# Shaping a nanobody against a DUF4143 domain-containing protein

The binder covers one face of a helix on its target, a DUF4143 domain-containing protein, along with neighbouring loops and strands. Acidic and basic side chains crowd this surface, with a few hydrophobic ones among them.

Target sequence: MGMNTESYINDLNSFGYLFEALCVHELKAYAMMYDGKVMHYRDGDGNEIDAVAEFPDGKWGAFEMKTGAHEIDEGARSLLKMDTKIRDQENGRPPEFLCVICGMTDAAYRRDDGVYVIPPTVLGP

Starting nanobody: QVQLVESGGGLVQAGGSLRLSCAASGSDIRYLVVGWYRQAPGKQREVVATSITEVDTLYADSVKGRFTISRDNDKNTVDLQMNNLKPEDTADYYCRAFRAGSSSPANDYWGQGTQVTVSS

Co-folded model of the target and the binder:
Amino acid sequence: MGMNTESYINDLNSFGYLFEALCVHELKAYAMMYDGKVMHYRDGDGNEIDAVAEFPDGKWGAFEMKTGAHEIDEGARSLLKMDTKIRDQENGRPPEFLCVICGMTDAAYRRDDGVYVIPPTVLGP
Amino acid sequence: QVQLVESGGGLVQAGGSLRLSCAASGSDIRYLVVGWYRQAPGKQREVVATSITEVDTLYADSVKGRFTISRDNDKNTVDLQMNNLKPEDTADYYCRAFRAGSSSPANDYWGQGTQVTVSS
Repeated sequence: MGMNTESYINDLNSFGYLFEALCVHELKAYAMMYDGKVMHYRDGDGNEIDAVAEFPDGKWGAFEMKTGAHEIDEGARSLLKMDTKIRDQENGRPPEFLCVICGMTDAAYRRDDGVYVIPPTVLGP
Repeated sequence: QVQLVESGGGLVQAGGSLRLSCAASGSDIRYLVVGWYRQAPGKQREVVATSITEVDTLYADSVKGRFTISRDNDKNTVDLQMNNLKPEDTADYYCRAFRAGSSSPANDYWGQGTQVTVSS
């Protein structure tokens, strides 16, 4: 399989699924370095987050994967809603970080709302 | 220190309206999640409405269509407009603010509360 830059431009729907799979693969590799694990999040209310990473000390973080920069706000809003709902639960343990992984960003930064935005390359060793 | 001060509570007849205001100091609410909560006597505290961002809000099902949460970033306030009030809306109302993506209690702030009583 030879994924290259031209192919992701030509089919954004197909690229979106491949991009998410690559991000989850890199995230799993990163989490294993710290004895963590990655899973899909889905609650009983139908809320979904693309990936969460949970570590042995019980701390965890949540990730949304987006291919384009115009989707960053959507991803951040999904993460913020999840964080808010967990904090409203009696024994809820909020995440330690919220992160949008975006294929079209050049560098990592933190939004004013506290959500991180990172390129997929930051997940590497 | 961040402080939250609620105002606007009082006694109102059923069907009436009240506007609660939460004034923040010590931090810019633009970057916080701010919500209104209530606790009726003998019941657990429950969320009423939350302003997550400038455009995203959540409402409890029991208040949808009757209550509206709004931000005023210039005044550093978050208001709750309560219309068509019912006796079951009687409660202490609390403003809460927090910074998302942090488990630290230092980023979670509560006001002292304002009493709303809705009479028949």

All structures and binding outcomes here are computed, not measured. Residues are numbered sequentially along each chain, not by an antibody scheme. Each variant is made from the best design so far and compared with it.

## 1. I52L/L58Q/R96D/A100N

Would I52L/L58Q/R96D/A100N count as affinity maturation?

No, predicted affinity erodes sharply. In the starting binder, I52 rests against target L80 and K81, R96 forms a salt bridge with target D88, and L58 and A100 make little or no contact. The variant cannot be placed reliably. An aspartate at 96 plausibly repels D88, though the other changes may share the blame.

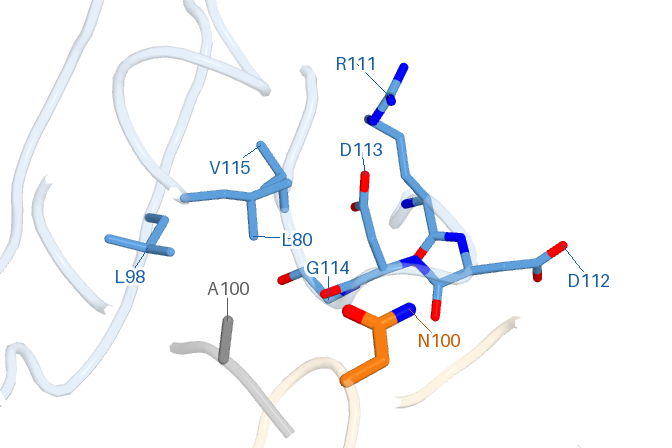
A100N overlaid on the earlier pose, with the old side chain gray, the new one orange, and target residues including L80, L98 and D113 blue. Only one of the repeated predictions is pictured each time, with dashes for its possible hydrogen bonds; a bond that most other predictions lack is treated as absent in the text.

## 2. Y31N/R96Q/R99D/S103H

Is there any binding benefit from Y31N/R96Q/R99D/S103H?

None, the set is a large predicted liability. Beforehand, binder Y31 touches target D112, R96 pairs with target D88, and the R99 backbone and S103 hydrogen-bond to target R87 and E96, respectively. No dependable pose emerges afterward. Losing the charge at 96 is one possible cause.

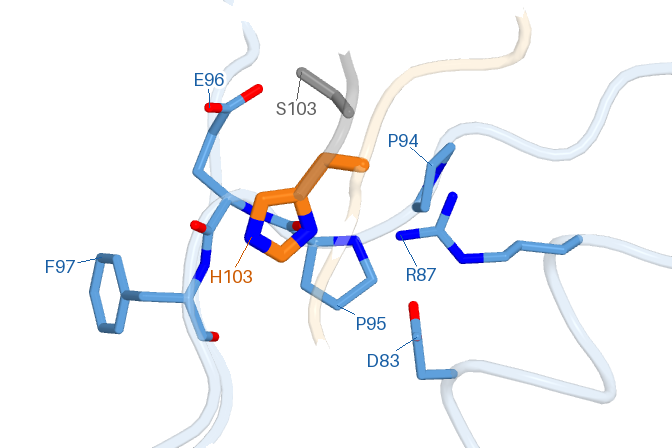
S103H overlaid on the earlier pose, near target R87, P94 and E96.

## 3. V33T

After V33T, does the binder attach better than before?

Yes, it is predicted to attach better, and this becomes the best design so far. Valine and threonine both merely graze target T84 from CDR1. Elsewhere, binder I52 gains contact with T84, and binder D56 moves its salt bridge from target R77 to K81. Threonine adds polarity at similar size, but its own contacts do not explain the gain.

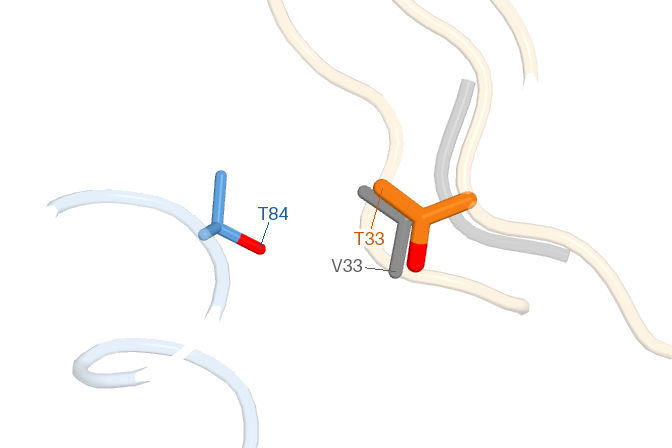
V33T beside target T84.

## 4. T50E/D56T/L58D/S103K

Up, down or flat: where does T50E/D56T/L58D/S103K take binding?

Far down, by prediction. Binder T50, D56 and L58 line the target helix, meeting R77, K81, T84 and K85, while binder S103 bonds to target E96. The variant has no trustworthy placement. Removing the D56 charge while pressing new acids against the helix may spoil the fit.

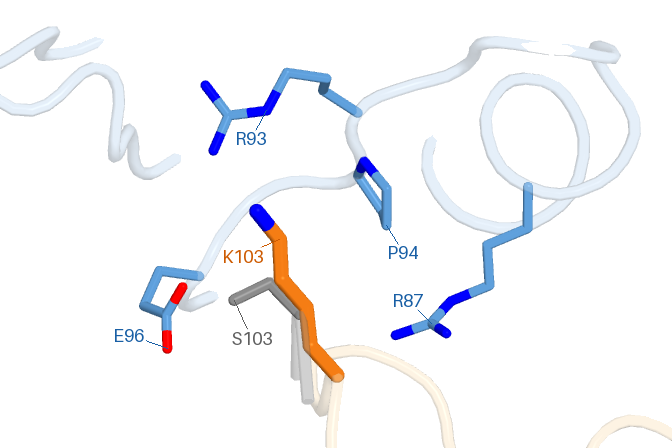
S103K near target R87, R93, P94 and E96.

## 5. Y31F/F98Y/S102D/S103A

Does Y31F/F98Y/S102D/S103A mature affinity?

Yes, modelled affinity improves, and all four changes are carried forward. Binder F31 still lies against target D112, Y98 keeps target R87 but leaves T84, and D102 preserves the backbone hydrogen bond to R87. Binder A103 trades a hydrogen bond to target E96 for packing against P94 and E96.

Elsewhere, binder V55 reaches target L80 and D113, and D56 returns from target K81 to R77. Alanine may suit the proline-containing loop, and aspartate the nearby arginine, but no change can be credited alone.

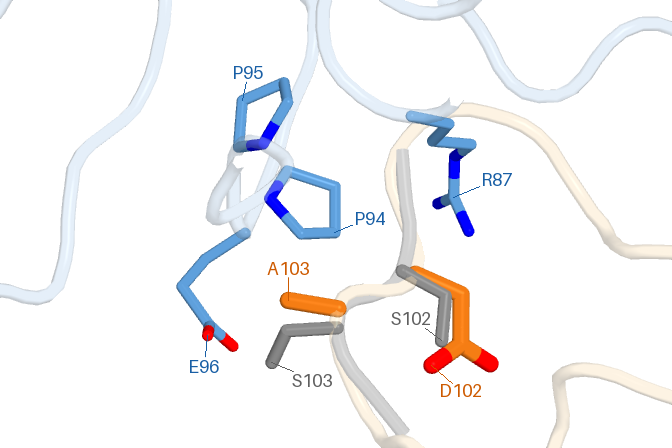
S103A and S102D with target R87, P94, P95 and E96.

## 6. D56L

Does D56L bring any binding benefit?

None, it is a severe liability in the model. Binder D56, in CDR2, forms a salt bridge with target R77, and with leucine the binder finds no convincing position. A hydrophobic side chain cannot replace that charge pairing, which probably accounts for the loss.

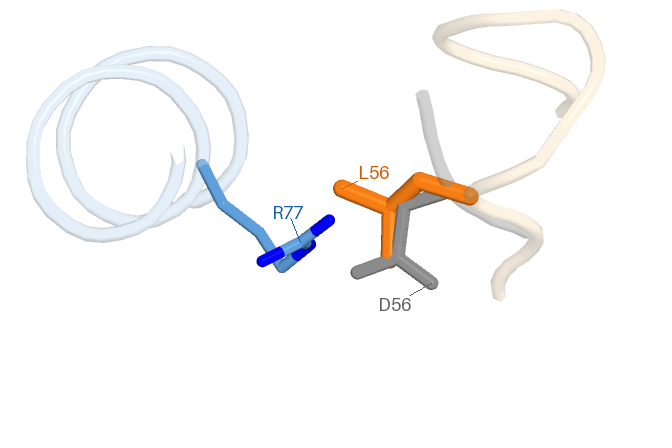
D56L overlaid on the earlier pose, beside target R77.

## 7. L58E

With L58E, does the binder hold the target better?

No, it is expected to hold about as before, so L58 stays. Leucine leans on target K81 and T84, whereas glutamate only brushes K81. Meanwhile binder I52 gains contact with K81, and the G101 backbone bonds to target D83. These gains may offset the lost packing, or that packing may matter little.

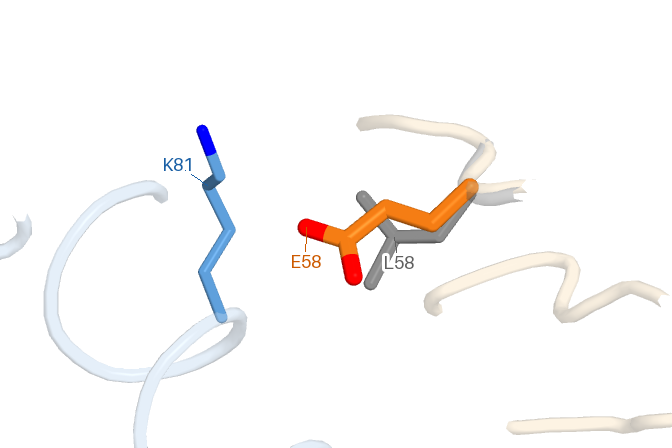
L58E beside target K81, with the old binder overlaid on the new pose.

## 8. G101T

Is binding up, down or flat with G101T?

Down, with a large predicted loss. Binder G101, in CDR3, sits lightly against target D83, R87, R110 and the stretch from P95 to L98. Threonine presses on target L98 and G114 and hydrogen-bonds to R110, while binder V55 leaves target L80 and D56 switches from target R77 to K81. Despite the new contacts, the loop seems to need glycine's small size or backbone freedom.

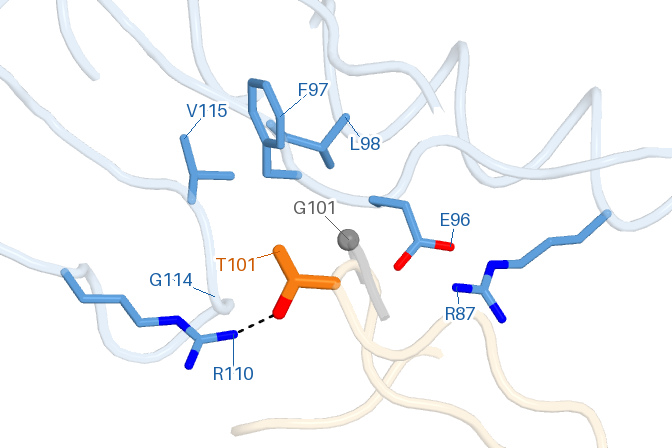
G101T among target L98, R110 and G114.

## 9. T53E/R99Y/G101R/A103M

Would T53E/R99Y/G101R/A103M be an affinity-maturing step?

No, computed affinity falls steeply. Before the changes, binder T53 touches target D113, R99 meets target R87 and R110, and A103 rests on target P94 and E96. The new contacts are too uncertain to read. Arginine may be too bulky for the G101 site, and glutamate at 53 may repel D113.

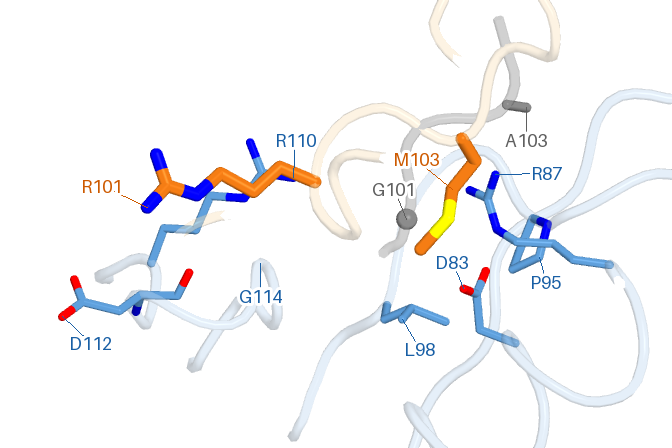
G101R and A103M overlaid on the earlier pose, near target D83, R87, P95 and R110.

## 10. F31Y/V55T/R96K/A100L

Any benefit to binding from F31Y/V55T/R96K/A100L?

None, the prediction is much worse, with no reliable pose. Binder F31 ordinarily contacts target D112, V55 contacts target R77, L80 and D113, and R96 engages both target D88 and the R87 backbone. Lysine keeps the charge but may miss that double grip, and leucine may crowd the surface that binder A100 skims. These effects cannot be separated here.

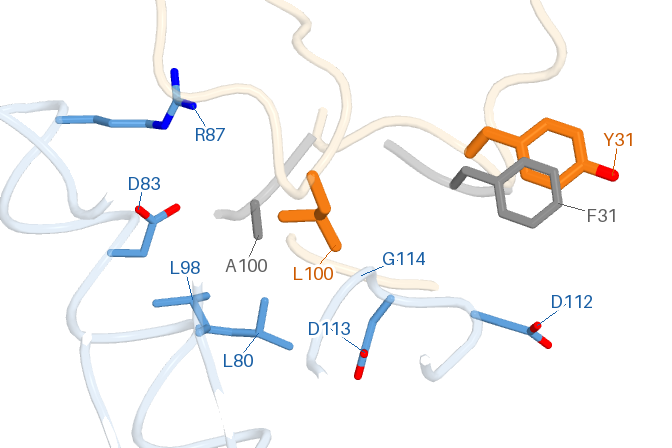
A100L and F31Y with target L80, R87, D112 and D113.

## 11. F31H/L32Y/Y98F/D102S

Does the binder attach better after F31H/L32Y/Y98F/D102S?

No, it is predicted to attach less well. Binder H31 stays on target D112 and adds a hydrogen bond to its backbone, while position 32 still makes no lasting contact. Binder F98 meets target T84 and R87, S102 keeps its backbone bond to R87, and L58 loses target T84. Undoing two changes from variant 5 may matter, but the contacts offer no clear explanation.

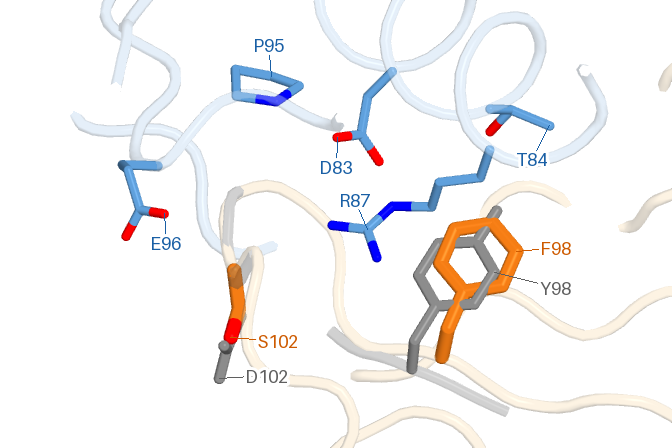
Y98F and D102S near target T84, R87 and E96.

## 12. T33Y/V55W/A100L/A103V

Up, down or flat: what does T33Y/V55W/A100L/A103V do to binding?

Down, and heavily so in the model. Binder T33 and A100 only skim the target, while V55 sits against target R77, L80 and D113, and A103 against target P94 and E96. Every replacement is larger, and no credible complex results, which suggests too little room at one or more sites.

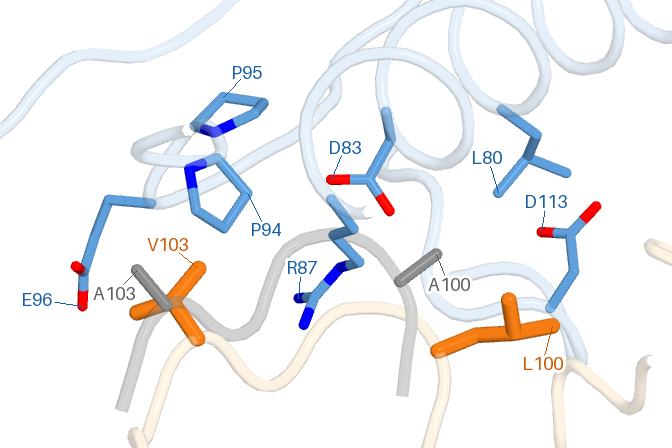
A100L and A103V near target L80, R87, P94 and E96.

## 13. D56N

Is D56N an affinity-maturing change?

No, it greatly erodes predicted affinity. Asparagine is close to aspartate in shape but cannot form its salt bridge with target R77, and the binder's placement becomes uncertain. Together with D56L, this points to the negative charge itself as what the position needs.

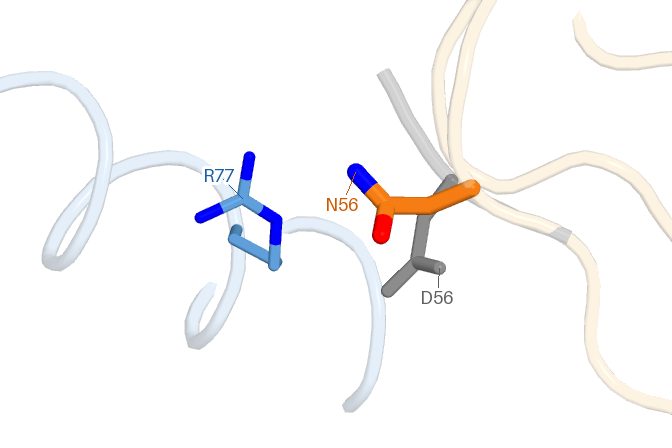
D56N overlaid on the earlier pose, next to target R77.

## 14. F31Y/L32F/E54D/D56L

Does binding benefit from F31Y/L32F/E54D/D56L?

No, the combination is a major computed liability. Binder L32 and E54 have no consistent partners to lose, whereas F31 touches target D112 and D56 pairs with target R77. The variant yields no settled pose. D56L does the same alone, so it could explain this result.

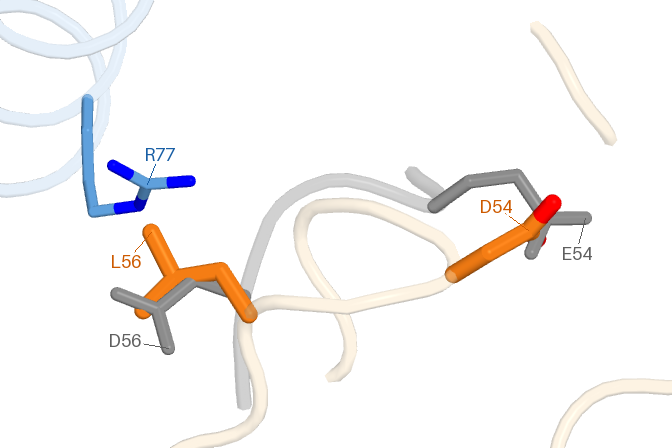
D56L and E54D overlaid on the earlier pose, with target R77.

## 15. R96S

After R96S, does the binder grip the target better?

No, its predicted grip is far weaker. Arginine bridges to target D88 and hydrogen-bonds to the R87 backbone, while serine keeps no stable contact. Binder Y37 also loses its packing on D88, and T53 and V55 slip from target D113 and L80, respectively. New contacts with target K81 and T84 apparently cannot make up for the missing reach and charge.

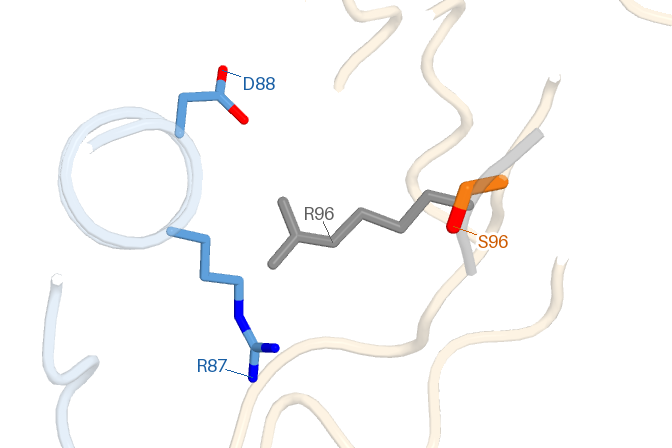
R96S opposite target R87 and D88.

## 16. R30S/I52W/R99Y/G101S

Does R30S/I52W/R99Y/G101S leave binding up, down or flat?

Down, by a wide predicted margin. Binder position 30 still grazes target D112, and W52 extends from target L80 to K81 and T84. Binder Y99 keeps the backbone bond to target R87, shedding both the packing and the like-charge encounter with R110. Binder S101 bonds to the backbone of target G114.

However, binder V47 loses target D88, and V55 loses target R77 and L80. Replacing glycine is a suspect, given G101T, though tryptophan may also displace its neighbours.

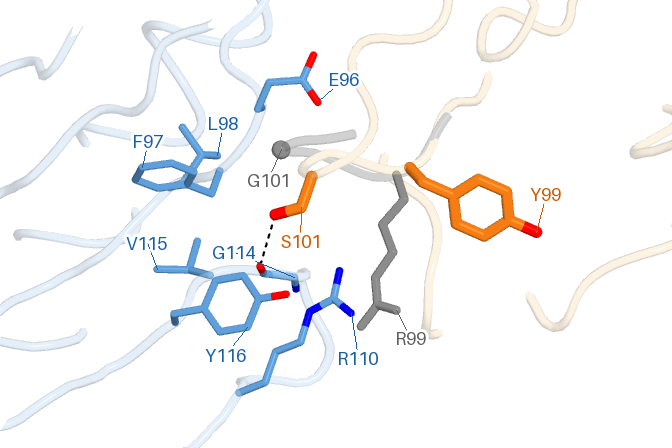
G101S and R99Y near target L98, R110 and G114.

## 17. Y98Q

Would Y98Q mature affinity?

No, expected affinity drops a long way. Binder Y98 lies against target R87, and with glutamine the complex cannot be modelled with confidence. Phenylalanine also makes this contact in other designs, so a flat aromatic ring against the arginine is probably the important feature.

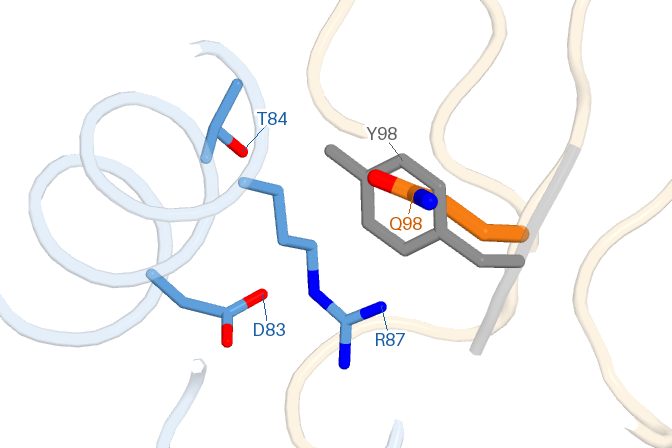
Y98Q with target D83, T84 and R87.

## What does this target want from a binder?

The best design overall is variant 5, carrying Y31F/V33T/F98Y/S102D/S103A. It is predicted to bind far better than the start, with moderate confidence in its modelled interface.

Final nanobody: QVQLVESGGGLVQAGGSLRLSCAASGSDIRFLTVGWYRQAPGKQREVVATSITEVDTLYADSVKGRFTISRDNDKNTVDLQMNNLKPEDTADYYCRAYRAGDASPANDYWGQGTQVTVSS

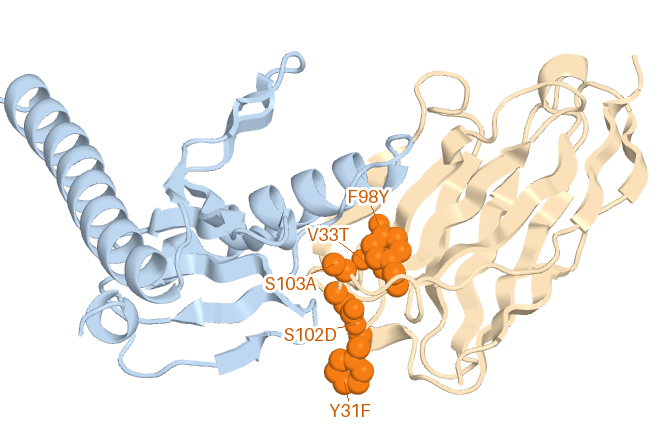
The whole final complex, with the target pale blue, the binder pale orange, and side chains that differ from the start as orange spheres.

The predictions favor complementary charges at two points along the target helix: binder D56 facing target R77, and binder R96 facing target D88, which framework residues Y37 and V47 also contact. They also favor an aromatic residue at binder 98 against target R87, and glycine at 101. Single changes support each of these four preferences.

Around them, binder T50, I52 and V55 pack along the helix, and the backbones of 99 and 102 bond to target R87. Threonine is favored over valine at 33, while F31, Y98, D102 and A103 improve the prediction as a group. Position 58 tolerates glutamate.

The predictions argue against neutralizing 56 or 96, removing the ring at 98, or adding a side chain at 101. With less certainty, they also disfavor extra bulk where small residues such as binder A100 already lie close to the target.